# Reading a nanobody interface on a HAD family hydrolase

Here is our target, a HAD family hydrolase: MIELAVLDMAGTTIDEAGAVYRALRAAVERTGLAVADEDLQTWMGTDKREAIDALVRLGGGTPTPELVEESYAAFAAYLREAYAATPPQPLPGVEQALAELRARGIKVALTTGFSEDVAGPLLAAIGWSTGEGGNLDAVVTSDEVGRGRPAPYLIHRAMEKTGVLDVRSVLAAGDTAVDLQAGTNAGAGVVVGVLTGKVDESYLATHPHTYILASAAEIPALAETAAR

And here is the binder we started with, a nanobody: EVQLVESGGGLVQPGGSLRLSCAASGFPYSSVLYIGWVRRAPGKGEELVAYIFSDKGKTWYADSVKGRFTISADISKNTAYLQMNSLRVEDTAVYYCARIVLSANNRLTPLYWGQGTLVTVSS

Folding the sequences together gives this model.
Amino acid sequence: MIELAVLDMAGTTIDEAGAVYRALRAAVERTGLAVADEDLQTWMGTDKREAIDALVRLGGGTPTPELVEESYAAFAAYLREAYAATPPQPLPGVEQALAELRARGIKVALTTGFSEDVAGPLLAAIGWSTGEGGNLDAVVTSDEVGRGRPAPYLIHRAMEKTGVLDVRSVLAAGDTAVDLQAGTNAGAGVVVGVLTGKVDESYLATHPHTYILASAAEIPALAETAAR
Amino acid sequence: EVQLVESGGGLVQPGGSLRLSCAASGFPYSSVLYIGWVRRAPGKGEELVAYIFSDKGKTWYADSVKGRFTISADISKNTAYLQMNSLRVEDTAVYYCARIVLSANNRLTPLYWGQGTLVTVSS
């Protein structure tokens, strides 16, 4: 029986028109390095400072703390511009799916590789919030944990925030390989890949998972509660 | 709310034909979806009969129905169809339209289905 659904943001619950992908590439390529598509795909979904560090190394550079912070500042600026030009919105059917889960007594948490400075404004812009009147039970950003995906820490922190004790009652869902790895590393009872991001079905399926769905809108079909 | 609603069942003589319909609501067929038909004969377990990969039109059929049944989809109407020709007494079952998903070990697994529609083939 599922008590908590832990869902990724961009590419899983929120359509941001590929802006994160383009902003991350631009932030690394501004240093003069080339970014391979395969490397970018591998690092999507992780903490963005960690991703920048890794992509600089893979491009043949030497990431210093100063370079990583400069590139992160560029990333955040590029992303802010992209969101101003094309505002993010919920993926089709996802708002209804979140409401359906909560109506069944299943807690809903979002986790993200974004830090608060990106995640907070994004959620505010689409009208999603925790607390009284909100549609979410928790949000966990990358700056709240010591390591991002594929570490399980975002998921465990979501359990702490929602008061869910048994990790076997957790459904973890995301659109990237590191989402599946994080769910598996956490011990989640159900690990779900979704095809609404940029990662191909065949690649996603090579990672441990319980189900691969077309969209997070299908998640209520997996979930069950003893609540009436 | 995601719903699958089957229709088109009934009583038919051996050698006859029926066309089953499955109307979906709450989730469009237009994404990467496998939609299929599962049947349950009296006293028997579930048998996956056919499925279609809705985006690309690729189909699969169980050996027991191959050549006699045809699955299709009309994405604009969110509807899948099972044309059943040359029906046999052994085809008597409740037929369920099912959302088929990829699960662990590359298995195609029915996730959810409707209430079913009864097909009775009797001389």

Residues are numbered sequentially along each chain, not by an antibody scheme. The site centred on a target strand, Tyr211, Ile212 and Leu213. Nearby loops supplied Leu195, Asp200, His209, Thr210 and Ala214, while helices added Glu201, Glu218, Ala221 and Leu222.

The starting binder leaned mostly on CDR3. Its Val101 to Ala104 lay along the strand, its Arg99 formed a salt bridge with target Glu218, and its Leu111 and Tyr112 rested on target Leu222 and Ala221. From CDR1, Val32 met target Leu195.

Every structure and binding effect here was computed, not measured. Each step was built on and compared with the best design so far, which we will call the working design.

## 1. Phe27Ser/Tyr112Asn

For this binder, Phe27Ser/Tyr112Asn was predicted to hinder binding severely. Binder Phe27 had only grazed target Ala217 and Glu218, while Tyr112 had rested against target Ala221. The variant could not be placed reliably, so there were no new contacts to read. Losing both aromatic rings may have cost packing, but we cannot divide the blame. We kept the starting design.

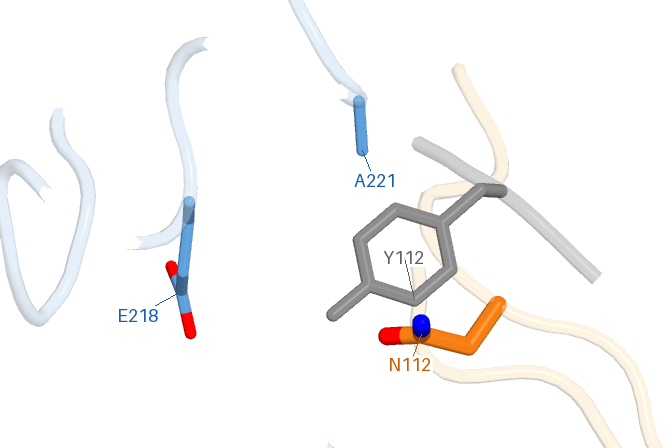
Tyr112Asn near target Glu218 and Ala221, with the old side chain gray, the new one orange and target residues blue. Dashes in these pictures mark polar contacts in a single prediction; the text follows the consensus of the predictions, so the two can differ.

## 2. Ser103Trp

Next came Ser103Trp; relative to the working design, predicted binding deteriorated sharply. The binder's small serine had nestled against target Tyr211, and with tryptophan no dependable arrangement emerged. Probably the large ring did not fit so close to the strand. Serine stayed.

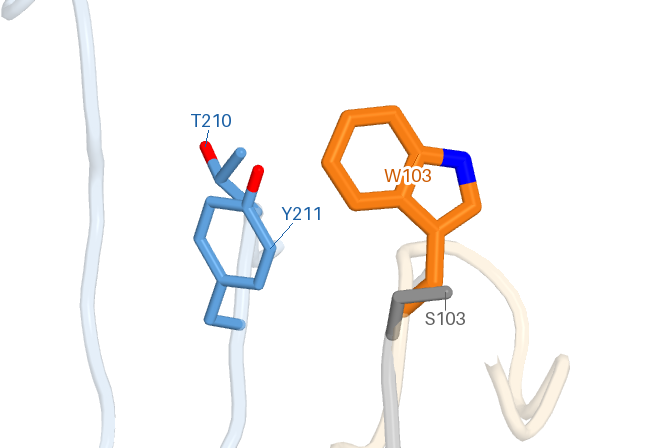
Ser103Trp beside target Thr210 and Tyr211.

## 3. Phe27Asn

Phe27Asn was evaluated for its effect on binding, and the prediction was favorable. Where phenylalanine had brushed target Ala217 and Glu218, asparagine made a hydrogen bond to Glu218. Binder Tyr29 also settled against target Ser215. An amide can donate a hydrogen bond to a carboxylate, as a phenyl ring cannot, which plausibly explains the gain. This became the working design.

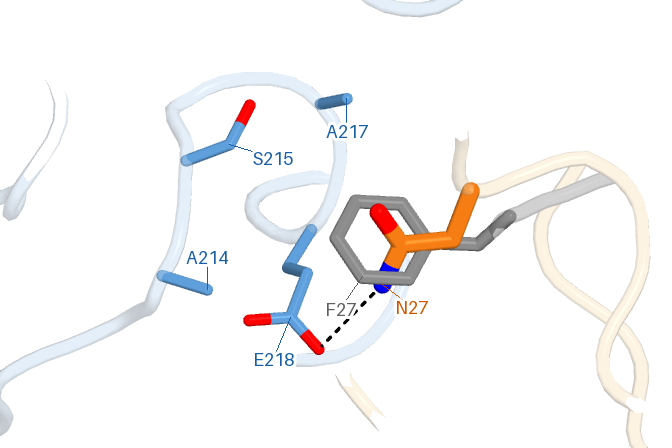
Phe27Asn with target Ala214, Ser215, Ala217 and Glu218.

## 4. Val32Lys/Leu33Met

For the Val32Lys/Leu33Met variant, the computed strength of binding grew. In the working design, neither old residue held a steady target contact, although Val32 had at the start. Now lysine lay against target Leu195, and methionine against target Ala214. Binder Asn106 gained a hydrogen bond to target His209, while binder Pro28 and Tyr29 left target Pro92 and Ser215.

Longer, flexible side chains may have reached these nonpolar surfaces more easily; remember that most of a lysine side chain is hydrocarbon. Neither edit was tested alone, and both were carried forward.

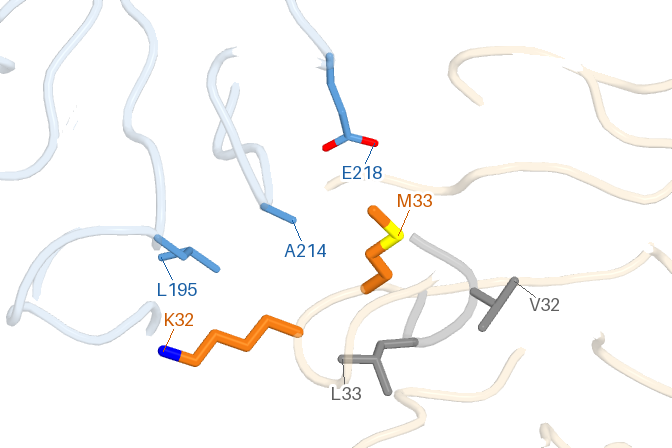
Val32Lys/Leu33Met with target Leu195, Ala214 and Glu218, the old binder superimposed on the new pose.

## 5. Tyr34Val/Leu102Glu

As for Tyr34Val/Leu102Glu, the binder ended up with far worse predicted binding. Its Tyr34 had leaned on target Glu201 and hydrogen-bonded to it, whereas valine found no lasting partner. Its Leu102 had contacted target Glu201 and Ile212, bonding backbone to backbone with the latter, whereas glutamate merely skimmed target Tyr211.

The binder also lost its hold on target Leu213 and His209, despite new packing around target Ala217, Glu218 and Ala221. An acid near target Glu201 may have been repelled, though the missing tyrosine could matter as much. Both edits were dropped.

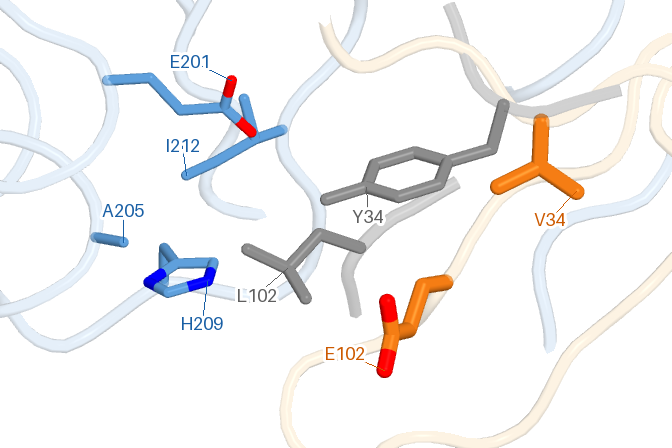
Tyr34Val/Leu102Glu with target Glu201, Ala205, His209 and Ile212.

## 6. Val101Pro/Asn106Ser

For this binder, Val101Pro/Asn106Ser hindered modelled binding. Proline kept valine's contacts with target Tyr211 and Leu213, but serine lost asparagine's hydrogen bond to target His209. The backbone hydrogen bond between binder Ser103 and that histidine went too. New packing by binder Tyr29 and Phe53 evidently did not compensate. Serine may have been too short, or proline may have strained the loop. Neither was kept.

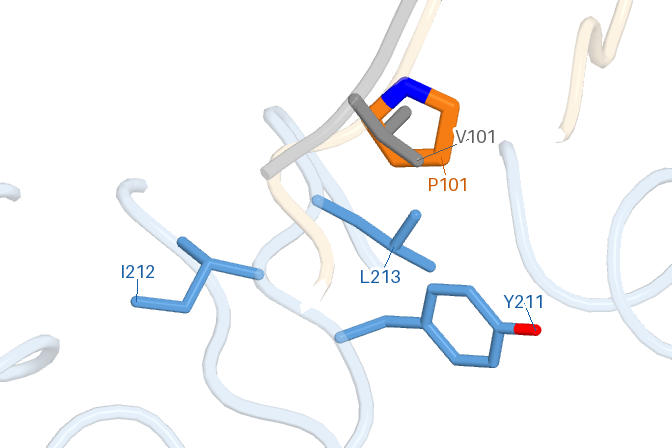
Val101Pro with target Tyr211, Ile212 and Leu213.

## 7. Arg99His

Then came Arg99His; against the working design, computed binding deteriorated greatly. Histidine still touched target Glu218 and hydrogen-bonded to it, but arginine's salt bridge was gone. Binder Met33, Val101 and Ser103 also lost contacts with target Ala214, Tyr211 and His209, respectively. Histidine is shorter and usually uncharged, so reach and charge seem to have mattered here. Arginine stayed.

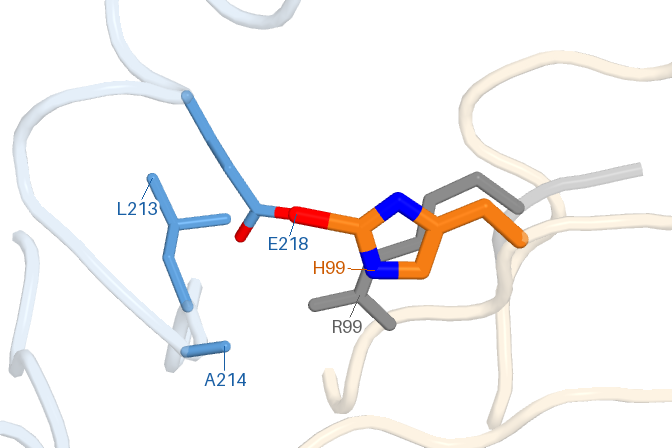
Arg99His near target Leu213, Ala214 and Glu218.

## 8. Tyr34Phe/Val101Leu

Tyr34Phe/Val101Leu was evaluated next, and the predicted effect on binding was strongly unfavorable. No trustworthy complex emerged, so we can reason only from the old contacts. Phenylalanine lacks the hydroxyl with which binder Tyr34 presumably bonded to target Glu201, and leucine might have crowded target Tyr211 and Leu213. Either seemingly conservative edit could have been responsible, and both were set aside.

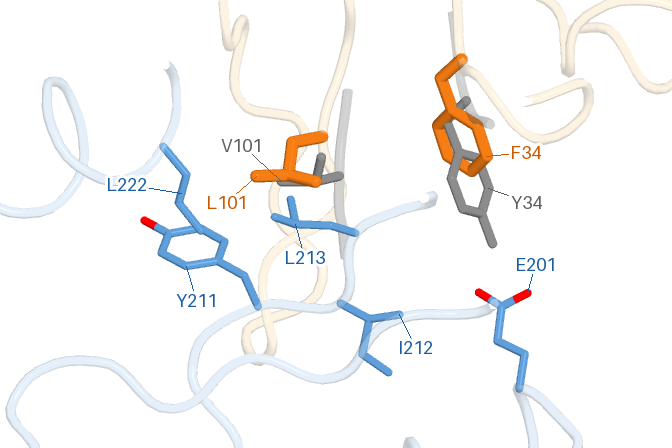
Tyr34Phe/Val101Leu with target Glu201, Tyr211, Ile212, Leu213 and Leu222.

## 9. Tyr29Phe

For the Tyr29Phe variant, the predicted strength of binding grew. Neither ring made a steady contact with the target, and binder Asn106 actually lost its hydrogen bond to target His209. The contacts did not explain this gain. The edit joined the working design.

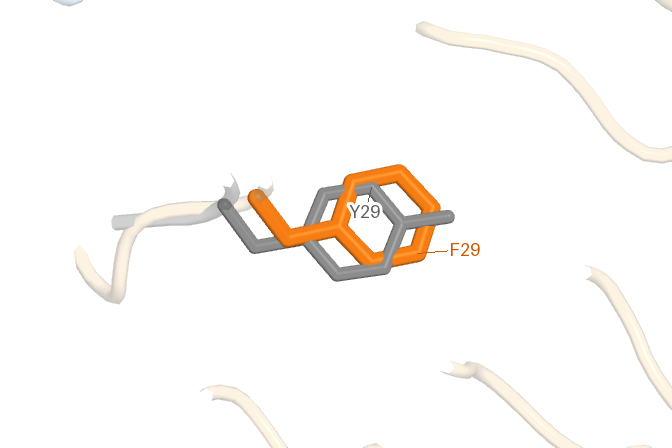
Tyr29Phe, with no target residue near enough to be drawn.

## 10. Ala104Gln

As for Ala104Gln, the binder was expected to bind about as well as before. Both residues made the same main-chain hydrogen bond with the backbone of target Thr210. That bond uses no side-chain atoms, which probably explains the tolerance. The working design retained alanine.

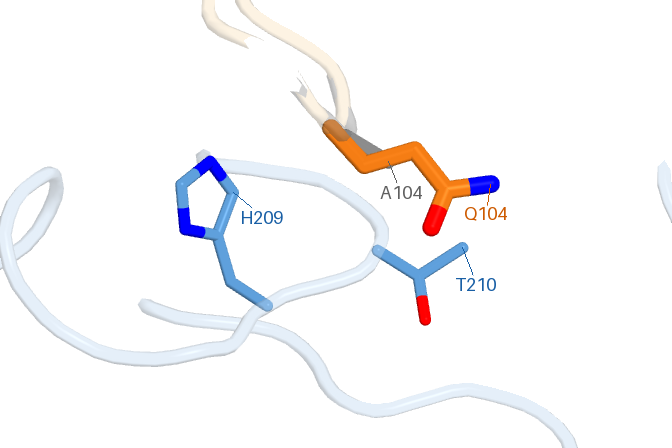
Ala104Gln beside target His209 and Thr210.

## 11. Lys32Thr/Leu111Gly

For this binder, Lys32Thr/Leu111Gly badly hindered predicted binding. Its Lys32 had lain against target Leu195 and hydrogen-bonded to that residue's backbone, while its Leu111 had covered target Leu222. The variant's position on the target was left uncertain. Threonine is short and glycine has no side chain, so lost nonpolar contact at either place is a reasonable guess. We carried neither forward.

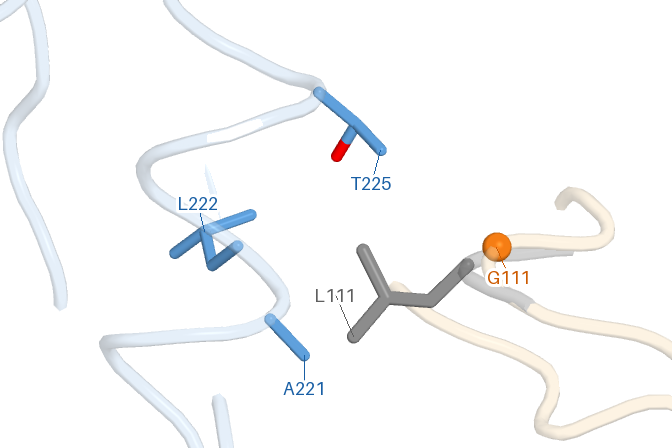
Leu111Gly with target Ala221, Leu222 and Thr225, the variant superimposed on the earlier design's pose.

## 12. Ser54Pro/Ile100Leu

With Ser54Pro/Ile100Leu, modelled binding improved relative to the working design. Neither position touched the target consistently, before or after. But notice the changes nearby: binder Phe53 gained contact with target Glu201, and binder Asn106 hydrogen-bonded to target His209 and the backbone of target Ala205. Meanwhile, binder Tyr112 left target Ala221. One or both edits may have acted indirectly, by shaping their loops. Both entered the working design.

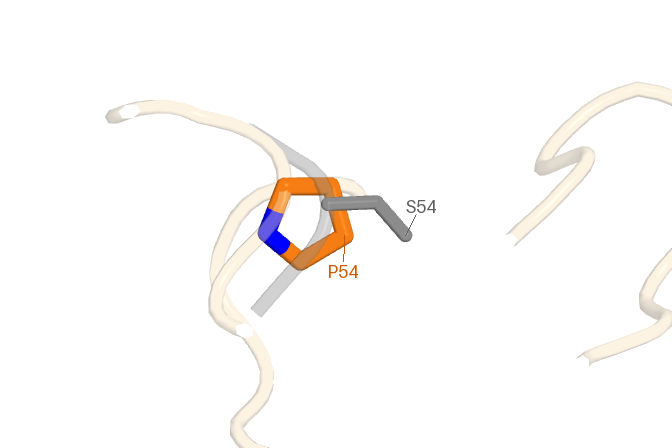
Ser54Pro, with no target residue within drawing distance.

## 13. Val101Gly

Val101Gly was evaluated for its effect on binding, and the computed verdict was heavily unfavorable. Valine had sat against target Tyr211 and Leu213; glycine scarcely reached target Ile212. Binder Asn27 and Asn106 lost their hydrogen bonds to the target as well. This edit isolated position 101, and it suggests that valine both covered a hydrophobic patch and steadied the surrounding interface. Valine stayed.

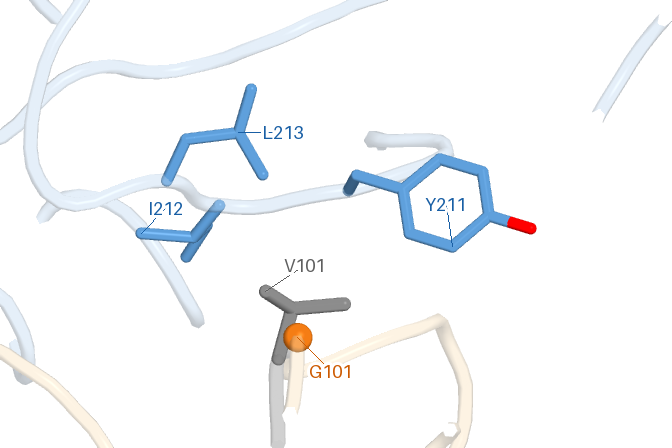
Val101Gly with target Tyr211, Ile212 and Leu213.

## 14. Phe53Leu

For the Phe53Leu variant, the expected strength of binding shrank. Phenylalanine had spanned target Leu195 and Glu201, while leucine made only glancing contact with Glu201. Binder Lys56 lost its salt bridge to target Asp200, and binder Asn106 lost its hydrogen bonds, although binder Tyr112 returned to target Ala221. The broad ring probably helped seat CDR2. We kept phenylalanine.

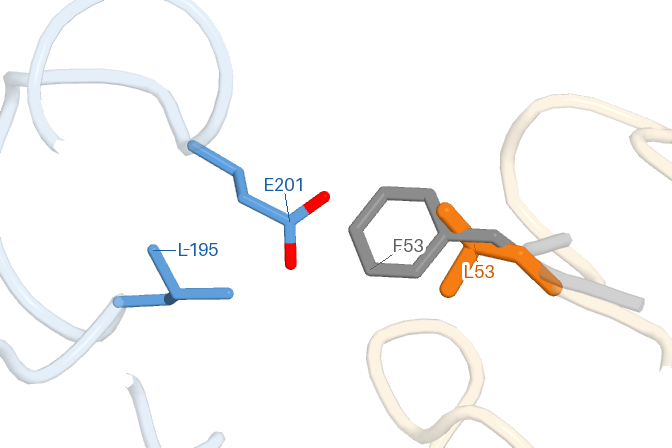
Phe53Leu near target Leu195 and Glu201.

## 15. Lys32Leu

As for Lys32Leu, predicted binding ended up about where it had been. Leucine preserved the packing against target Leu195 but gave up lysine's hydrogen bond to its backbone, and binder Tyr112 regained target Ala221. This suggests that hydrocarbon contact mattered more than charge at binder position 32. Lysine remained.

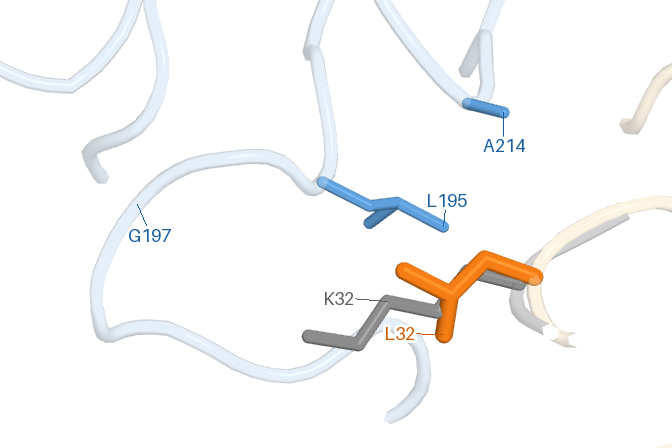
Lys32Leu with target Leu195, Gly197 and Ala214.

## What this target wants from a binder

The best design overall came from step 12, and its predicted binding was far better than that of the start. It carried Phe27Asn/Tyr29Phe/Val32Lys/Leu33Met/Ser54Pro/Ile100Leu.

Here is its sequence: EVQLVESGGGLVQPGGSLRLSCAASGNPFSSKMYIGWVRRAPGKGEELVAYIFPDKGKTWYADSVKGRFTISADISKNTAYLQMNSLRVEDTAVYYCARLVLSANNRLTPLYWGQGTLVTVSS

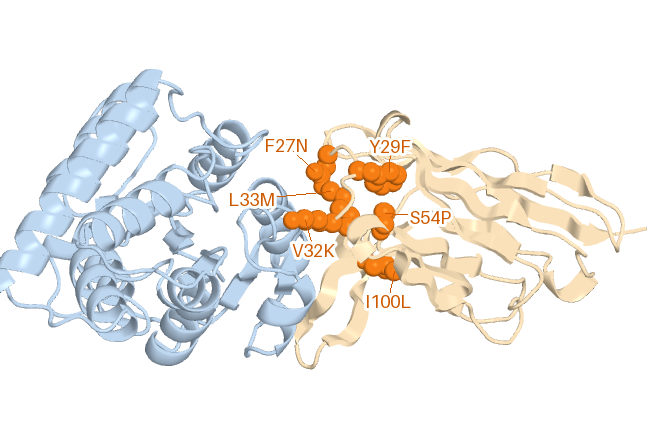
The whole final complex, with the target pale blue, the binder pale orange and the side chains that differ from the start as orange spheres.

So what should we take away? The predictions favored a CDR3 laid along the target strand, with binder Leu102 and Ala104 bonded backbone to backbone with target Ile212 and Thr210. They favored a compact hydrophobic valine at binder position 101, a small residue at 103, and a long, positive arginine at 99 facing target Glu218. Binder position 104 tolerated a larger side chain.

Around that core, they favored an amide at binder position 27 for target Glu218, an aromatic ring at 53 for target Leu195 and Glu201, and lysine or leucine at 32 for target Leu195. The binder's Met33, Tyr34, Asn106 and Leu111 also made contacts worth keeping, though each was edited only in a pair, and its Lys56 salt bridge was never tested directly. Its Phe29, and Pro54 with Leu100, were favored without steady target contact.

The predictions argued against bulk at binder position 103, glycine at 101, histidine at 99 and loss of the ring at 53. With less certainty, because the edits came in pairs, they also discouraged an acid at 102 and trimming the side chains at 34, 106, 111 or 112.